User: The target is a VapC family toxin from a type II toxin-antitoxin system of Leptospira interrogans.

Target sequence: MIKSIALDTSAYSSFARGNSQIAGLVQQASYICIPFVVLGELRAGFLGGNQMQSNERNLMKFLNDQRVIILHSDDQTSHHYARIYIYLRKRGITIPQNDLWIAALIAQYNIKLCTTDKHFENIEFLNIEKIDND

Starting binder, 63 residues: MKTQDDEDANIFKILMAAFRRVLARLEKGHHSHHNRNQLRKLRKLLRDFFDANDAEDLFRLLQ

Here is the predicted structure of the unmutated complex.
């Protein structure tokens, strides 16, 4: 049984749009984790659009849920980052830097990541729950 | 593949990391309403975790 999940930017956005797969996972999980970098990406997107106040209000509502925990990077995270960086480099793979930090947190805490992003498939030792788009 | 004990140990690490972060803010004098609410939230999550995992469970998880 899965007690905890993490959401990246794509999974949160899919949840906010009413995707039933991620809604079911969020409903069932005892703990929901959001990497700190995801908040930055979401808010940058809000500022670039015309629904900023509504999107921020919805995000704050989600973050206020008792089960939702923000994951921050620490010294241990940097070791996981370096290990994953070298793993990908040896395979000739490049992913966005924020995805690499998210992967480092997922590896550090060994938590299941919900995502629509294919980049995480390249890191075979991560626990990934792929969310279908549309 | 993880066992349930491994998942509980990872959850404990997550809760403790978040708790230490809030405590550090309070030690620096950041006693905002937000920080106090975060402390209340984490205290409840940790209490629920400890209610589900007694001392023997915690010894097992830390091995």

Where does the binder sit?

Advisor: Its first two helices lie against the target's N-terminus, strand residues Y31, C33, I69 and L71, and the regions around Q66 and Y109. All structures and outcomes here are model predictions, so experiments might show something different.

User: Would K2N with D8I leave the binder binding any differently?

Advisor: Yes, more strongly by prediction, so this becomes the running best. Position 2, previously without steady contact, hydrogen-bonds to target N110's side chain and backbone. I8 gives up a salt bridge to target K3, while binder Q4 gains contacts with target M1 and I2. Either mutation could be responsible.

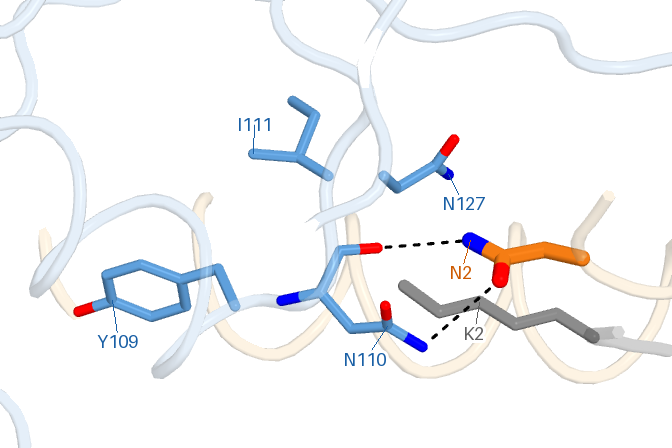
K2N near target N110 and N127, with the old side chain gray, the new orange and target residues blue. Here and below, any dashes link polar atoms that lie close in one sampled model; some don't hold up in repeat predictions, and the text doesn't count them.

User: Is the candidate with E7D, A17S and L45N an upgrade?

Advisor: No, a large predicted downgrade. N45 hydrogen-bonds to target Q66 but loses leucine's packing against I69, and the shorter D7 has no steady contact. S17 changes little. A polar group may suit this hydrophobic patch poorly.

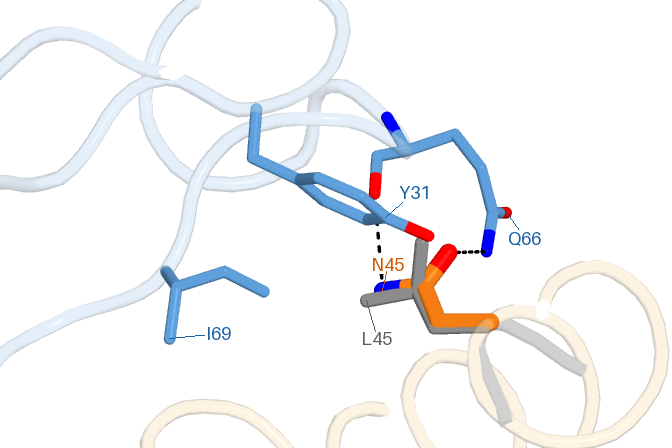
L45N beside target Y31, Q66 and I69.

User: Is the Q4K, R21F variant an improvement over the running best?

Advisor: No, it's a predicted step backward. K4 loses glutamine's packing on target M1 and I2 and its bond to the I2 backbone. F21 still rests against target H72 but cannot hydrogen-bond to it as arginine does.

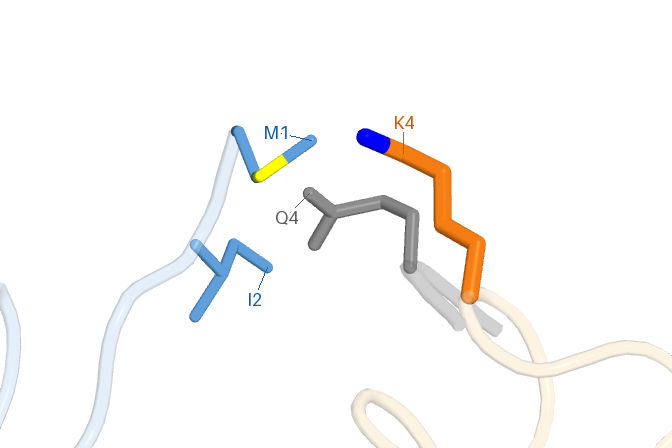
Q4K beside target M1 and I2.

User: With D6E, N10S, I11V and H31T, would you call the binder stronger or weaker?

Advisor: Stronger, as modelled, and all four carry forward. S10 bonds to the backbone of target Y109 instead of N110, and binder E7 gains a bond to target S4's backbone. V11 keeps its contact with target Y31, E6 grazes N110, and T31 has no steady partner. Smaller side chains may let the first helix settle better.

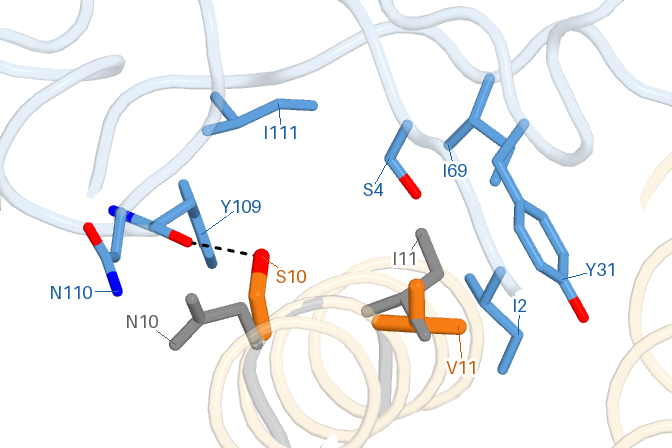
N10S and I11V near target Y31, Y109 and N110.

User: Is binding better after K13R and L45M, or not?

Advisor: Not better; it's predicted to be unchanged, so neither is kept. R13 repeats lysine's contacts with target Q108 and Y109. M45 preserves the packing on target Y31 and I69 and adds R67, without evident benefit.

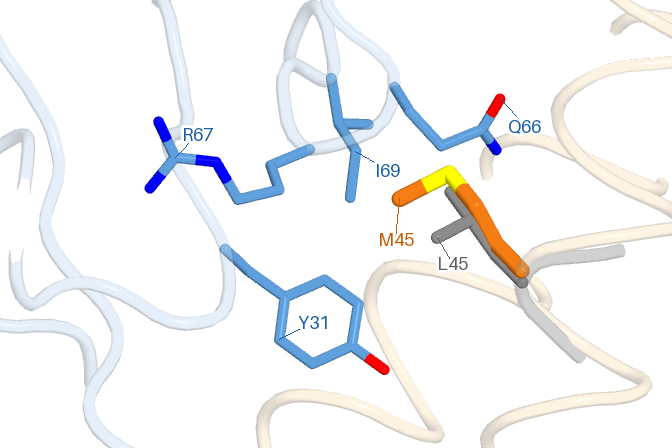
L45M beside target Y31, R67 and I69.

User: Would I14F, L15Y and K41Y change binding?

Advisor: Yes, it's predicted to be far weaker, with no reliable placement of the binder. In the running best, I14 nestles among target C33, I69, L71 and Y109, L15 meets Y31, and K41 bonds to the backbone of L63, D65 and V68. Rings may crowd these positions, and tyrosine lacks lysine's amine.

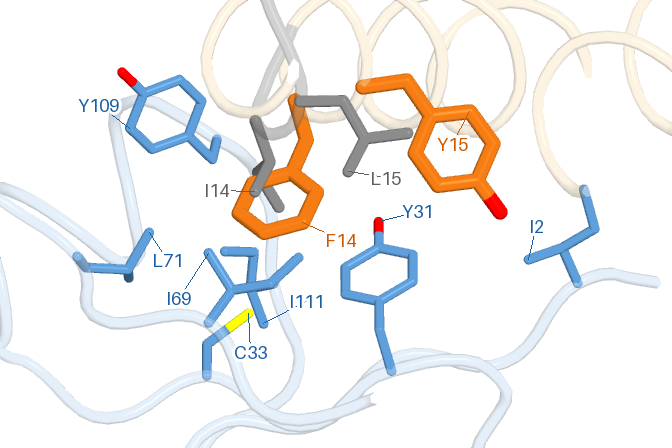
I14F and L15Y near target Y31, C33, I69 and L71.

User: Are H34F, L42Y and L45M an upgrade?

Advisor: Yes, a predicted upgrade, and the new running best. Two positions without steady contacts join the interface: F34 lies against target M60, L63 and I70, while Y42 packs against I69 and bonds to I70's backbone. Binder Q38 also gains bonds to target L63 and N64. M45 trades target Y31 for Q66 and R67, but its earlier neutral showing suggests the rings matter more.

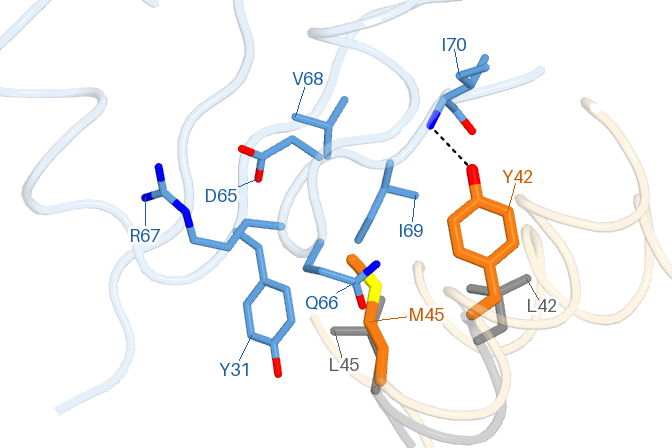
L45M and L42Y beside target R67, I69 and I70.

User: Does the candidate with E7Q, S10G, K13G and Y42Q improve on that?

Advisor: No, it's a long step backward in the predictions. Q7 loses its bonds to target S4, both glycines only skim Y109, and Q42 loses I69 and I70. Glycine also tends to destabilize helices, so several causes are plausible.

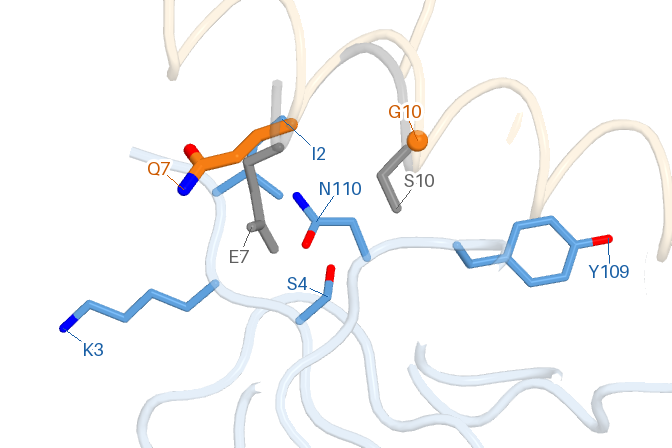
E7Q and S10G near target I2, S4 and Y109.

User: Would E7I, K13Y, I14L and A17G make a stronger or weaker binder?

Advisor: Weaker, as computed. L14 keeps target L71 and Y109 but loses C33 and I69, suggesting that isoleucine's shape matters. I7 cannot hydrogen-bond to target S4, and Y13 and G17 offer Y109 less contact.

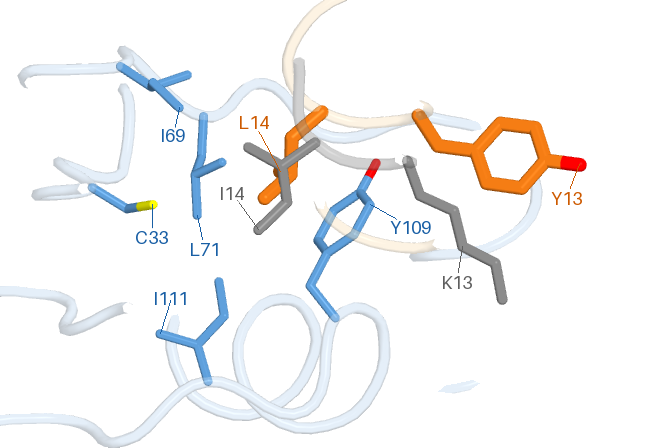
I14L and K13Y near target C33, I69, L71 and Y109.

User: Is binding better after Q4E and Q63D?

Advisor: No, it's predicted to be worse. E4 only brushes target M1 and loses the bond to I2's backbone, perhaps because glutamate lacks the amide donor. Binder position 63 has no steady contact either way.

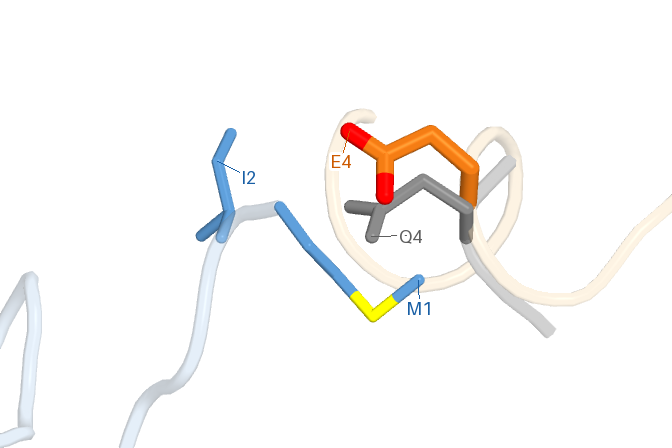
Q4E beside target M1 and I2.

User: Would F34L with M45L bind any differently?

Advisor: Yes, far more weakly, by prediction. L34 scarcely reaches target M60 and loses L63 and I70, and binder Q38's bonds disappear. L45 retains only target I69. Since leucine and methionine appear comparable at 45 earlier, the missing ring is the likelier cause.

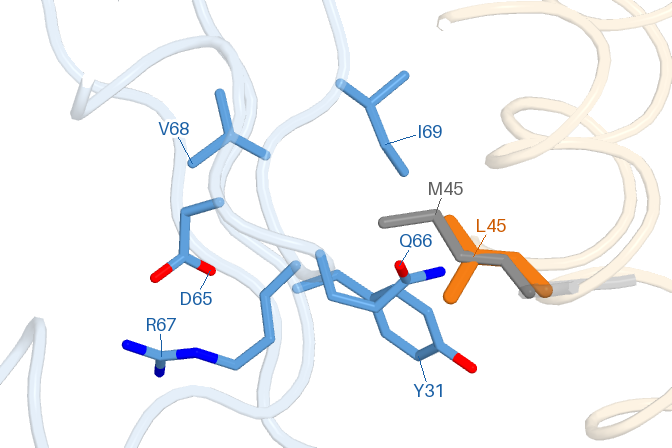
M45L beside target Q66, R67 and I69.

User: Is Q38D with Y42W an upgrade?

Advisor: No, a steep predicted downgrade. D38 loses glutamine's bonds to target L63 and N64, and W42 loses I69 and I70. Aspartate is shorter and cannot donate those bonds, while tryptophan is bulkier and lacks tyrosine's hydroxyl.

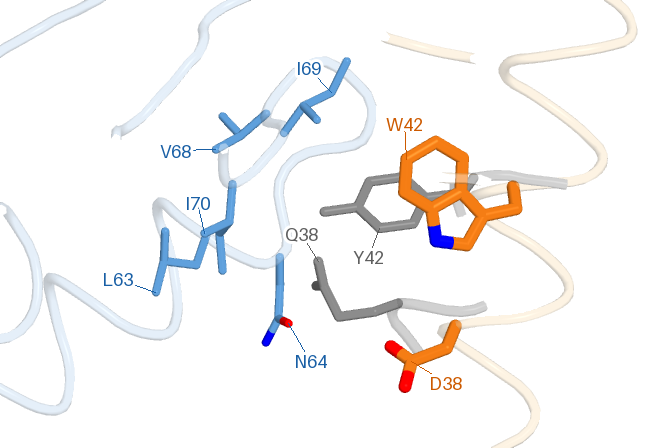
Y42W and Q38D near target L63, N64, I69 and I70.

User: Is the R21Y, N53H variant an improvement?

Advisor: Yes, a predicted improvement, and both carry forward. Y21 packs against target H72, as arginine does, and H53 grazes I2. Binder S10 adds a bond to target N110's backbone, and A17 regains Y109. A ring may suit H72, though the earlier F21 candidate, which also carries Q4K, fares worse.

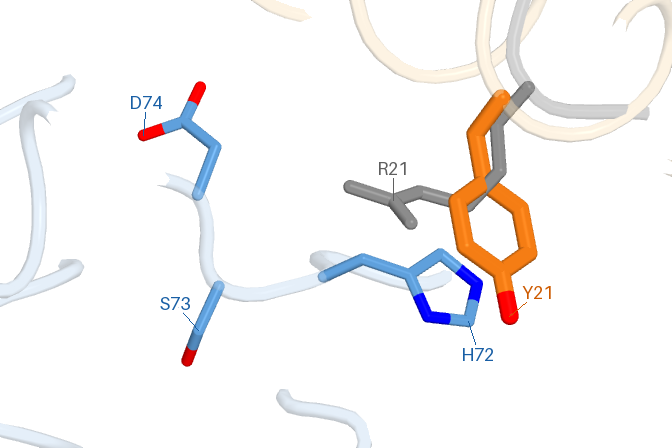
R21Y beside target H72, S73 and D74.

User: With N2L, K13R and K28G, is the binder stronger or weaker?

Advisor: Neither; it's modelled as comparable, so the running best stays. L2 replaces hydrogen bonds to target N110 with packing, R13 adds a bond to Q108's backbone, and position 28 remains without steady contact.

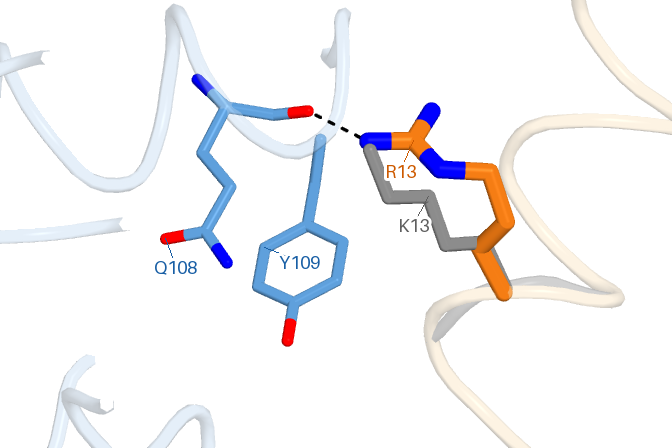
K13R beside target Q108 and Y109.

User: Is binding better after just K13R and K28G?

Advisor: Not better; the prediction is again unchanged. R13 simply rests on target Y109, as lysine does, and G28 has no steady partner. Either long basic side chain seems to serve at 13.

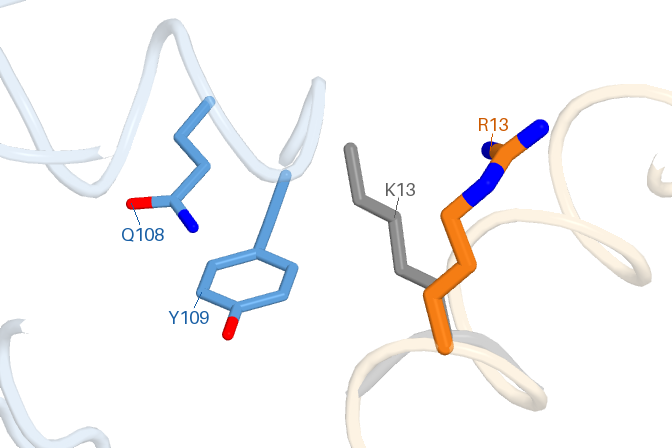
K13R near target Q108 and Y109.

User: Would E7D, F34L, Q38H and F49H alter binding?

Advisor: Yes, it's expected to be much weaker. D7 loses the bond to target S4, L34 loses I70, and H49 loses light contacts with I2 and Y31. H38 keeps the bond to target L63 and adds packing on I70. Both E7D and F34L recur in poor candidates, though never alone.

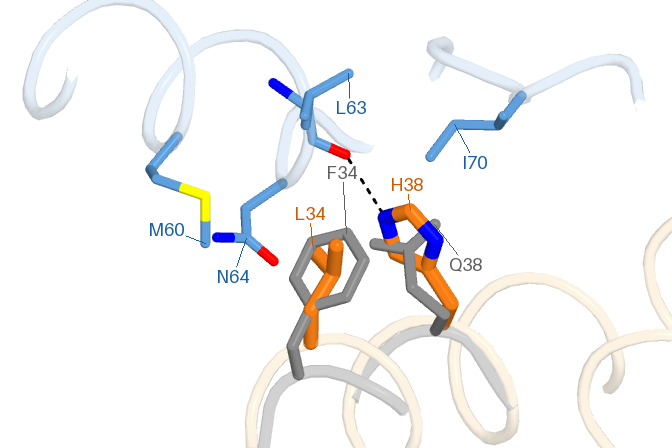
F34L and Q38H near target M60, L63 and I70.

User: Is L15V with Y42R an upgrade?

Advisor: No, a severe predicted downgrade, leaving the binder's placement uncertain. L15 and Y42 both cover target I69 in the running best. Shortening one and charging the other may undo that packing, but there are no dependable new contacts to check.

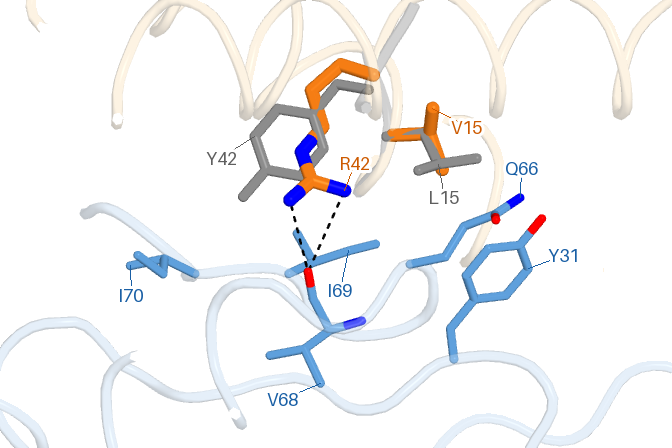
Y42R and L15V near target Y31, I69 and I70.

User: Is the N2L, A55L variant an improvement?

Advisor: No, it's predicted to be on par and isn't kept. L2 again packs against target N110 instead of bonding to it, and position 55, in the third helix, makes no steady contact.

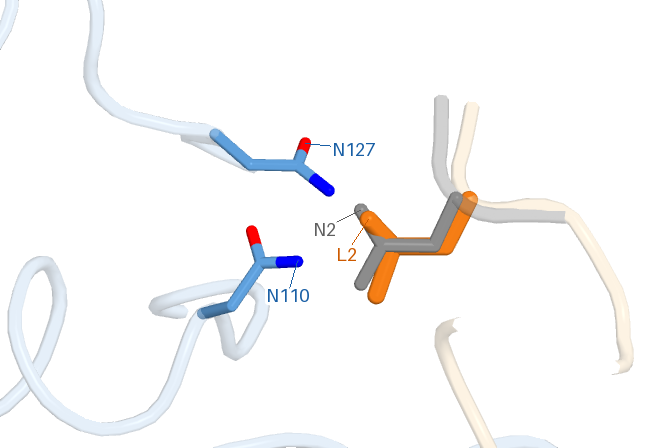
N2L beside target N110 and N127.

User: Which design is best overall, and what does this target want?

Advisor: The candidate that adds R21Y and N53H is best, with a confidently modelled interface and far better predicted binding than the start.

Final sequence: MNTQDEEIASVFKILMAAFRYVLARLEKGHTSHFNRNQLRKYRKMLRDFFDAHDAEDLFRLLQ

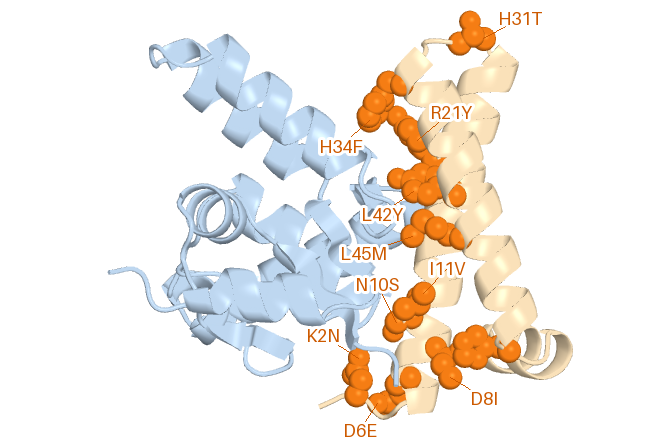
The final complex, with the target pale blue, the binder pale orange and side chains that differ from the start as orange spheres.

The predictions favor hydrophobic cover for target I69 and its neighbors, from binder I14, L15, Y42 and methionine or leucine at 45, with V11 on target Y31. They also favor F34 against target M60, L63 and I70, and Y21 beside H72.

Around that core, they favor hydrogen bonds to the target's backbone: binder Q4 to I2, E7 to S4, S10 to Y109 and N110, Q38 to L63, Y42 to I70, and K41 to L63, D65 and V68. Binder position 2 accepts asparagine or leucine, and 13 lysine or arginine.

Candidates are predicted to fare worse when they shrink 7 or 34, replace Y42, put charge at 4, aspartate at 38 or asparagine at 45, crowd 14, 15 and 41 with rings, or place glycine where the first helix faces the target. These mutations all come in groups, so each one's share remains an inference.